# Substitutions in a nanobody directed at a LexA repressor DNA-binding domain-containing protein

The target is a LexA repressor DNA-binding domain-containing protein from Pseudomonadota, possibly a single domain of it: MSGTLMMSQKQIAIIRAIMRGNAEGDFVDLDELLKLLPYTTTKQSLQFSIRALIKHGLIEKRPREVRRGRARRVLAPTLLAYRLMGEGIPGT

The starting binder is a 115-residue nanobody: QVQLQESGGGLVQAGGSLRLSCAASGSVSRFSIMTWYRQAPGKQREWVATMYNDGTKDYASSVEGRFTLSRDNAKNTVYLQMNSLKPEDTAVYYCNLRDARGQYWGQGTQVTVSS

A model of the two together, with the target as the first chain:
Amino acid sequence: MSGTLMMSQKQIAIIRAIMRGNAEGDFVDLDELLKLLPYTTTKQSLQFSIRALIKHGLIEKRPREVRRGRARRVLAPTLLAYRLMGEGIPGT
Amino acid sequence: QVQLQESGGGLVQAGGSLRLSCAASGSVSRFSIMTWYRQAPGKQREWVATMYNDGTKDYASSVEGRFTLSRDNAKNTVYLQMNSLKPEDTAVYYCNLRDARGQYWGQGTQVTVSS
Repeated sequence: MSGTLMMSQKQIAIIRAIMRGNAEGDFVDLDELLKLLPYTTTKQSLQFSIRALIKHGLIEKRPREVRRGRARRVLAPTLLAYRLMGEGIPGT
Repeated sequence: QVQLQESGGGLVQAGGSLRLSCAASGSVSRFSIMTWYRQAPGKQREWVATMYNDGTKDYASSVEGRFTLSRDNAKNTVYLQMNSLKPEDTAVYYCNLRDARGQYWGQGTQVTVSS
């Protein structure tokens, strides 16, 4: 039992997909992320999940980039996400 | 401050095997993830496999069952064992390391699979 953040399997999958990035090795936009997930979902549901992950400090927005002819919001993992997904947070 | 060196590429007949290595040196974070990409001439770079920082492994469908990731943490090295190679696997294979600070690329190693 931990007093720290607990993540669902879908949240873990979202963070892993963002950590992996797109085929060019860049961080993903929302449309790319939707295609990378190992489960079926809607763009609306995914946006809700992303908002929660941002609120918990695991995902952050990056400046928009032109992709496929339009400006797209780019998503990146935070330092906390890398630590939690690796081995959890060790003592300070 | 991280440098990556791929090795283990070469010429092999279809059906053969090769083991690629990606050795990381410098300030390597234990929370980093390692990804193999490949690029054939005239084609876009494509994702091959990722070793996540908790040891979880993921593979592209085109290589799953044939390619296997493994890791030697003492050497900061990730291996890609490539079995049942096909001419379609011919490409330059690149290693990528990513952590919270950014990402690093190796120079690539050529894999050529002849029929």

The site comprises two helical patches of the target, around Arg16 to Arg20 and Leu79 to Glu87, and its loop from Gly21 to Phe27. Numbering is sequential along each chain rather than by an antibody scheme, and residues belong to the nanobody unless assigned to the target. Every structure and binding outcome described here is computed, not measured.

## F31W

The CDR1 substitution F31W is computed to be favorable. Phe31 rests against target Tyr82, Arg83 and Glu87; tryptophan keeps the first two and reaches target Leu79 and Gly86, while Asn53 gains contact with target Met85. The larger ring probably covers more of the helix. This mutant becomes the running best.

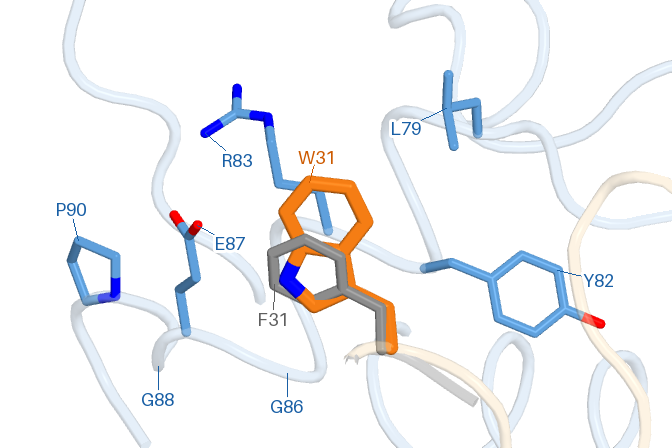
F31W, with the old side chain gray, the new one orange, and target residues including Leu79, Tyr82 and Arg83 blue. In every panel, a dashed line is a polar contact in that particular model; a bond that most other predictions lack is treated as absent in the text.

## W31D, N53Q and D99T

With W31D, N53Q and D99T, predicted binding is weaker. Asp31 touches only target Tyr82, Gln53 loses the hydrogen bonds to the backbone of target Tyr82 and Gly86, and the salt bridge from Arg30 to target Glu87 disappears. Any of these losses could contribute.

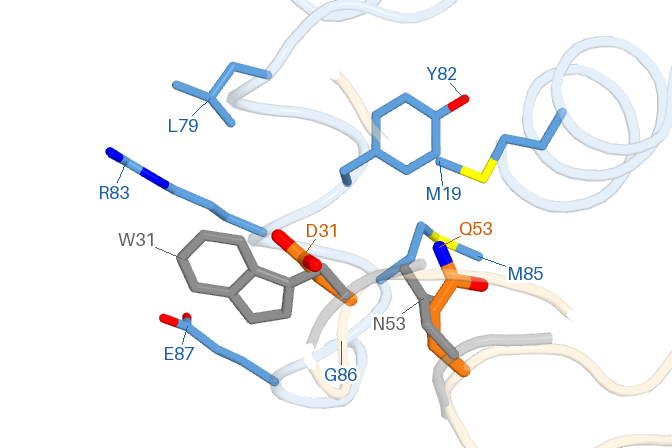
N53Q and W31D near target Tyr82, Met85 and Gly86.

## D99S

On its own, D99S in CDR3 is computed to be unfavorable. Both side chains merely graze target Tyr82, but Arg30 again loses its salt bridge. The local contacts do not explain this indirect change.

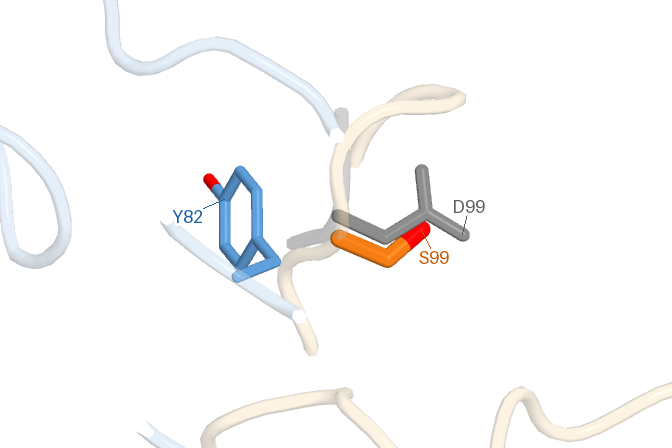
D99S beside target Tyr82.

## I33W, N53W and R98F

Combining I33W, N53W and R98F makes predicted binding far weaker, and no reliable complex emerges. Phenylalanine cannot reproduce the hydrogen bonds from Arg98 to the backbone of target Met19 and Gly25, and the tryptophans may crowd the interface.

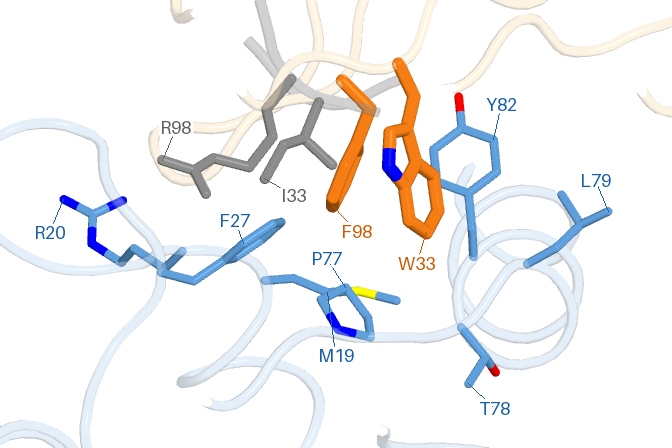
R98F and I33W near target Met19, Phe27 and Tyr82.

## D54L

D54L, in CDR2, weakens predicted binding. Leucine trades a salt bridge with target Arg16 for packing against target Gly86 and Glu87, and neighboring Asn53 loses its hydrogen bonds. Although Tyr52 gains contact with target Met19, the added packing apparently cannot replace these polar interactions.

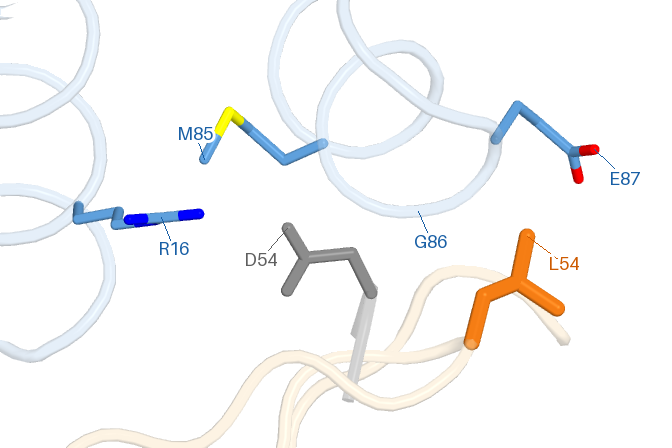
D54L with target Arg16, Gly86 and Glu87.

## T50D and D99Y

The pair T50D and D99Y is computed to be strongly unfavorable, leaving the nanobody's placement uncertain. In the running best, Thr50 lies against target Arg20. Aspartate might seem a natural partner for that arginine, but its effect cannot be separated from that of the bulky Tyr99.

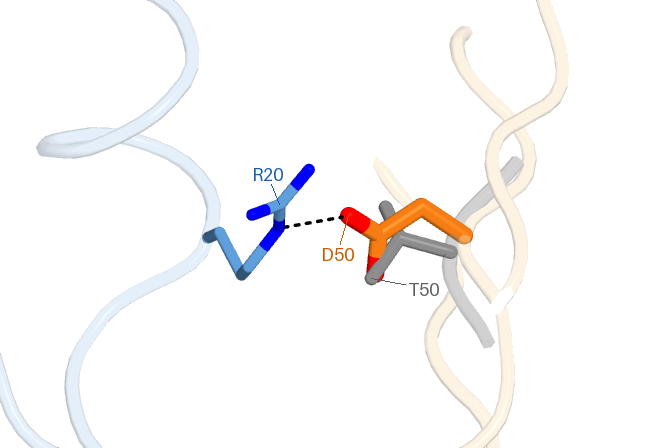
T50D beside target Arg20.

## N53P, K57P and D99S

With N53P, K57P and D99S, predicted binding is stronger. Pro53 gives up asparagine's hydrogen bonds and rests on target Met19, Asp54 gains a backbone-to-backbone hydrogen bond with target Met85, and Ile33 reaches target Tyr82. Position 57 makes no lasting contact, and Ser99 remains peripheral.

Since D99S alone is unfavorable, the prolines plausibly help by shaping CDR2, though neither is tested separately. All three substitutions join Trp31 in the running best.

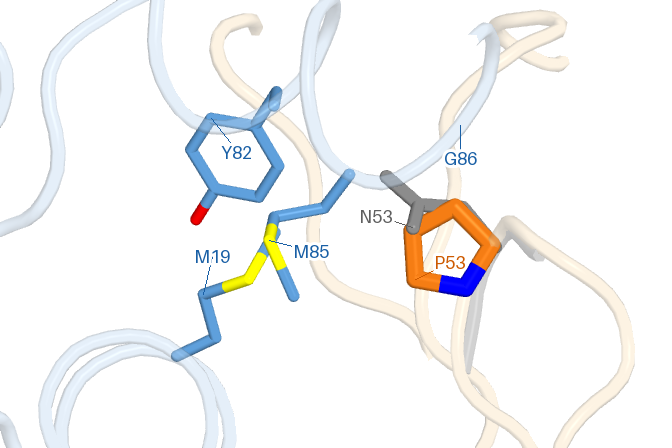
N53P among target Met19, Tyr82, Met85 and Gly86.

## Y52W, P53H and R98Y

Y52W, P53H and R98Y together are computed to be highly unfavorable. No dependable binding geometry is found. The mutant replaces the residues contacting target Arg16, Met19 and Gly25 all at once, so the cause remains unresolved.

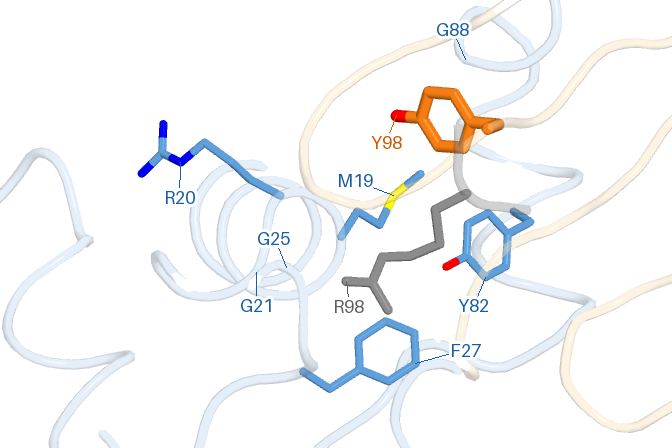
R98Y near target Met19, Gly25 and Phe27.

## P53I, S99G and A100Y

P53I, S99G and A100Y leave predicted binding essentially unchanged. Ile53 extends its packing from target Met19 to target Tyr82, Met85 and Gly86, and Tyr100 adds target Thr78. However, the hydrogen bonds from Tyr52 and Asp54 to the target backbone disappear. Gains and losses may cancel, and the running best is retained.

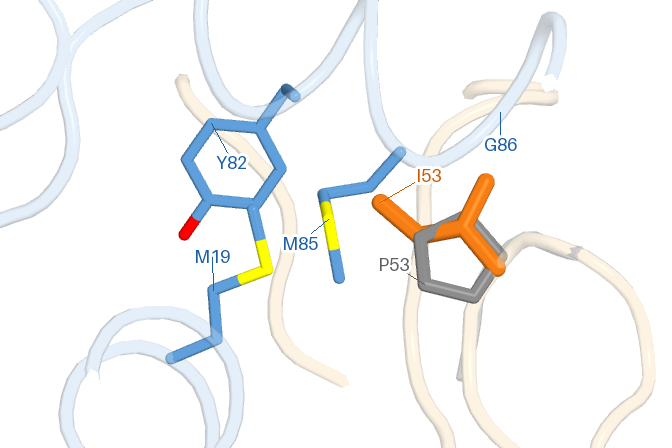
P53I with target Met19, Tyr82, Met85 and Gly86.

## R98Q and Q103I

After R98Q and Q103I in CDR3, predicted binding is much weaker. Gln98 keeps the contacts with target Met19 and Phe27 and adds a hydrogen bond to target Tyr82, while Ile103 leans on target Phe27. Both positions lose their hydrogen bonds to the backbone of target Gly25, suggesting that holding this loop matters more than the new contacts.

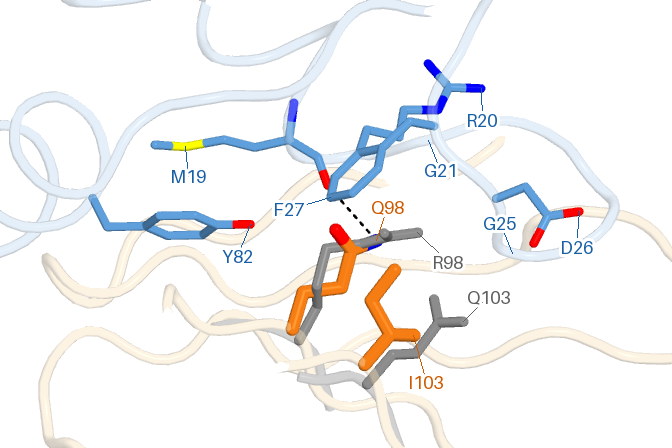
R98Q and Q103I near target Gly25, Phe27 and Tyr82.

## T50R, T56S and R98P

The combination of T50R, T56S and R98P is computed to be very unfavorable and yields no trustworthy complex. Proline cannot donate the hydrogen bonds of Arg98, Arg50 may repel target Arg20, and Ser56 trims a side chain that contacts target Arg16.

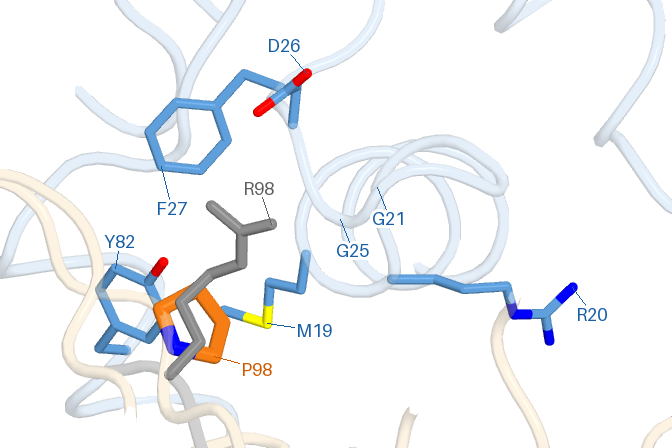
R98P beside target Met19, Gly25 and Phe27.

## W31A, Y52F and Q103L

W31A, Y52F and Q103L greatly weaken predicted binding. Of tryptophan's broad footprint, Ala31 retains only target Tyr82. Phe52 still lies against target Arg16 but lacks the hydroxyl to bond with its backbone, and Leu103 loses the hydrogen bond to target Gly25. Ala100 and Trp105 also lose packing, so the penalty may be cumulative.

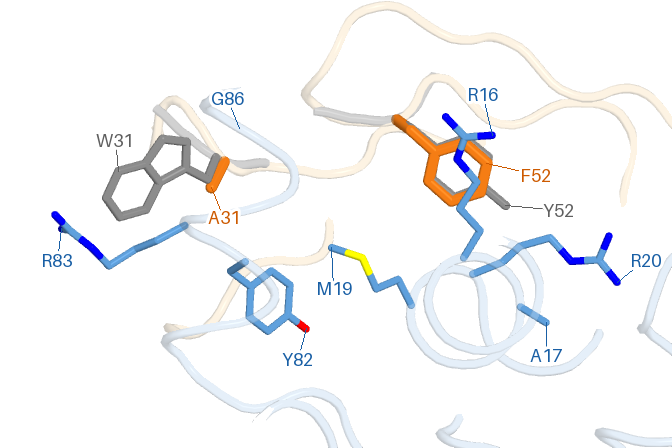
W31A and Y52F with target Arg16, Tyr82 and Arg83.

## Y52E and R98G

For Y52E with R98G, predicted binding is far weaker, and the nanobody cannot be placed with confidence. Glutamate could in principle pair with target Arg16, but the mutant sacrifices both the ring against that residue and the side chain reaching the target loop.

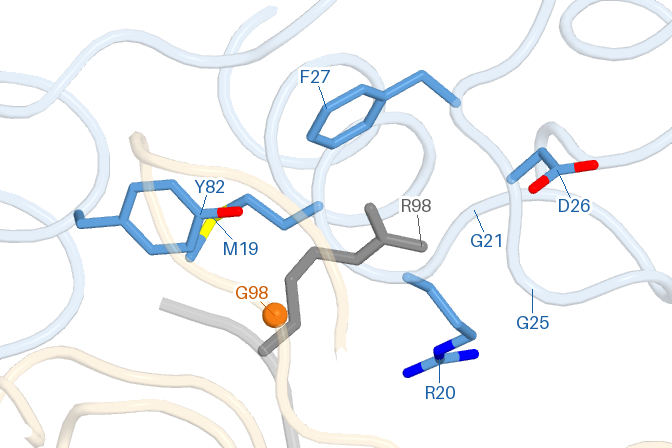
R98G near target Met19, Gly25 and Phe27.

## D54Y, R98Y and S99M

The mutant carrying D54Y, R98Y and S99M is computed to be strongly unfavorable. Its contacts cannot be assigned reliably, but tyrosines offer neither the negative charge that complements target Arg16 nor arginine's multiple hydrogen-bond donors.

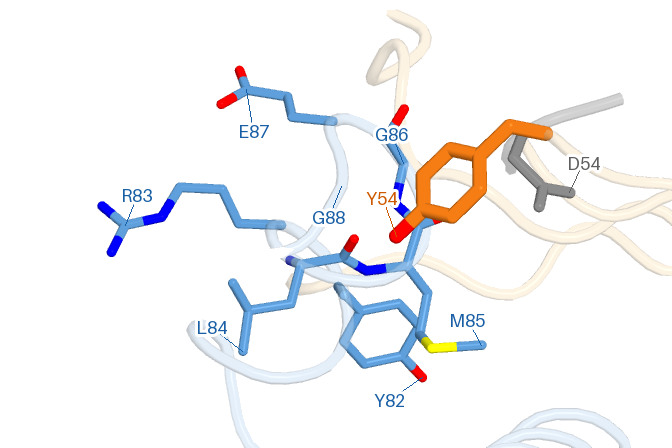
D54Y laid onto the running best's pose, near target Met85, Gly86 and Glu87.

## I33L, D54N and S99P

I33L, D54N and S99P make predicted binding much weaker, with no well-defined docking. Even conservative changes may matter: asparagine removes the charge facing target Arg16, and leucine alters the shape against target Met19 and Tyr82. Proline could also distort CDR3.

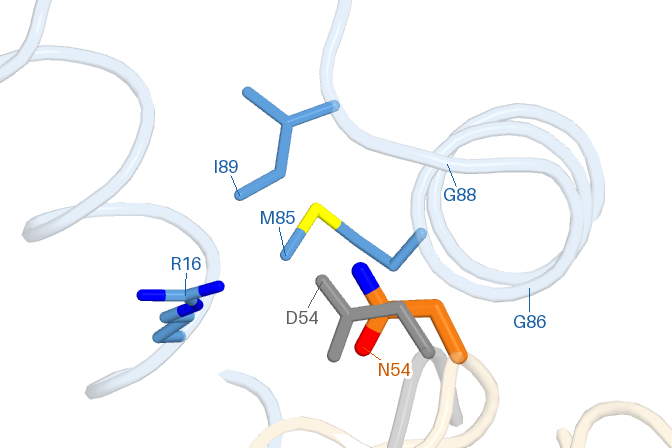
D54N beside target Arg16 and Met85.

## W31F and I33V

Together, W31F and I33V are computed to be favorable. The restored Phe31 loses target Leu79 but keeps target Tyr82, Arg83, Gly86 and Glu87. Val33 preserves contact with target Met19 and Tyr82, and Pro53 gains target Met85.

Because tryptophan is preferred in the starting design, the gain may reflect valine or a better joint fit with the altered CDR2. Both substitutions enter the running best.

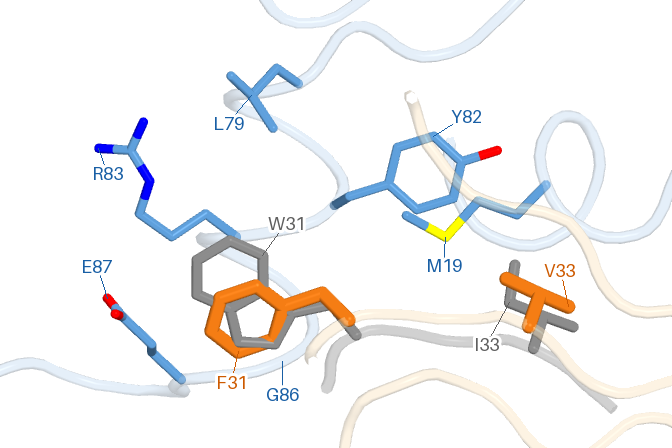
W31F and I33V with target Met19, Leu79 and Tyr82.

## F31I and Y52I

With F31I and Y52I, predicted binding is far weaker. Ile31 no longer reaches target Gly86 or Glu87, and Ile52 shifts from target Arg16 to target Met19 and Arg20. Tyr37 and Thr56 lose hydrogen bonds, although Asp58 gains a salt bridge with target Arg20. Branched side chains may seat the nanobody less well than flat rings.

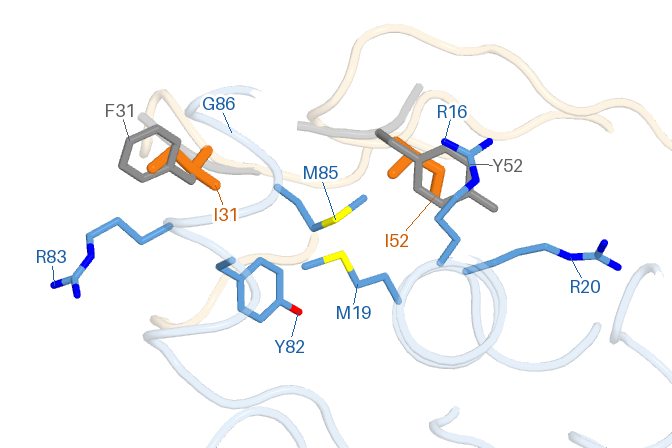
F31I and Y52I near target Arg16, Arg20 and Tyr82.

## R30H, S99A and A100L

R30H, S99A and A100L are jointly computed to be unfavorable. His30 loses the salt bridge to target Glu87, Phe31 loses contact with that glutamate, and Tyr37 loses its hydrogen bond to the backbone of target Arg20. Neither Ala99 nor Leu100 finds a new partner that might compensate.

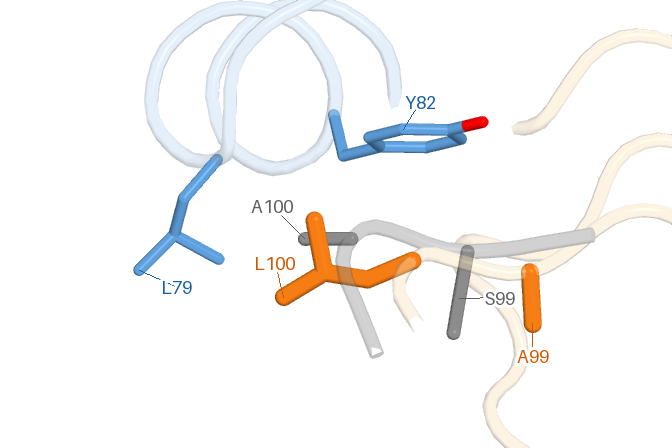
A100L and S99A beside target Leu79 and Tyr82.

## F31Y, D58F and R98S

Introducing F31Y, D58F and R98S sharply weakens predicted binding and leaves the binding mode unresolved. Serine is probably too short to span the backbone of target Met19 and Gly25, though the other substitutions may contribute.

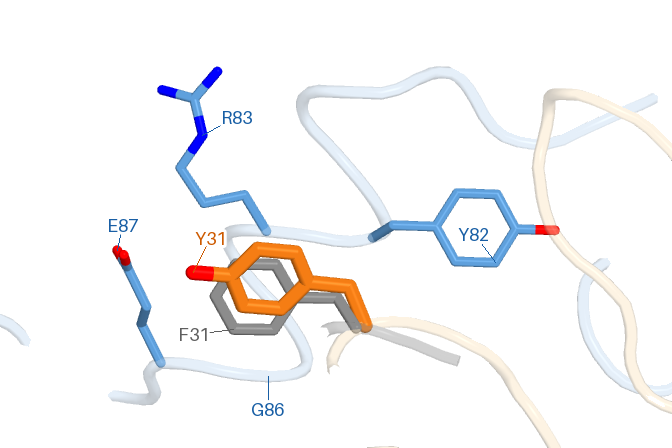
F31Y laid onto the running best's pose, near target Tyr82, Arg83 and Glu87.

## The resulting design

The best design overall carries I33V, N53P, K57P and D99S: QVQLQESGGGLVQAGGSLRLSCAASGSVSRFSVMTWYRQAPGKQREWVATMYPDGTPDYASSVEGRFTLSRDNAKNTVYLQMNSLKPEDTAVYYCNLRSARGQYWGQGTQVTVSS

Its interface is modelled with confidence, and its predicted binding is far stronger than that of the starting nanobody.

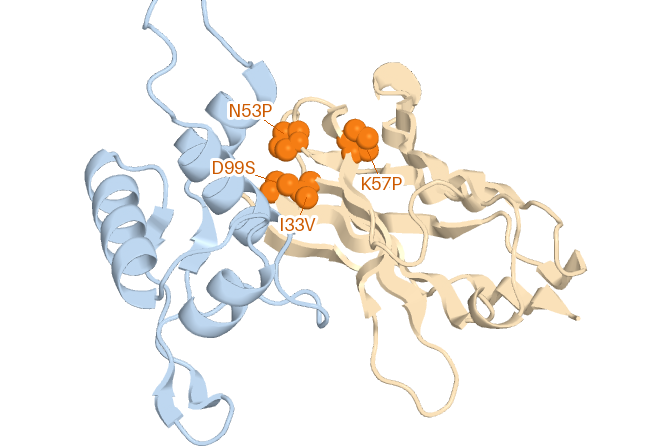
The final complex, with the target pale blue, the nanobody pale orange and side chains that differ from the start as orange spheres.

## What the target wants from a binder

The predictions favor compact nonpolar packing surrounded by polar anchors. Val33 and Pro53 cover target Met19, Tyr82 and Met85, phenylalanine or tryptophan at position 31 lies along the helix bearing target Tyr82, and alanine suffices at position 100. Framework residues Tyr37, Trp47 and Trp105 meet target Arg20, Ala23 and Gly25.

Among the anchors, the predictions favor Asp54 opposite target Arg16, supported by aromatic Tyr52 and hydrogen-bonding Thr56; Arg30 opposite target Glu87; and Arg98 bonded to the backbone of target Met19 and Gly25. Only Asp54 is tested alone. Every mutant replacing Arg98 or Tyr52 has much weaker predicted binding, but each carries other substitutions too.

The changes to avoid, by these predictions, are removing those charges, losing the rings at positions 31 and 52, and trading hydrogen bonds to the target's Gly25 loop for hydrophobic bulk.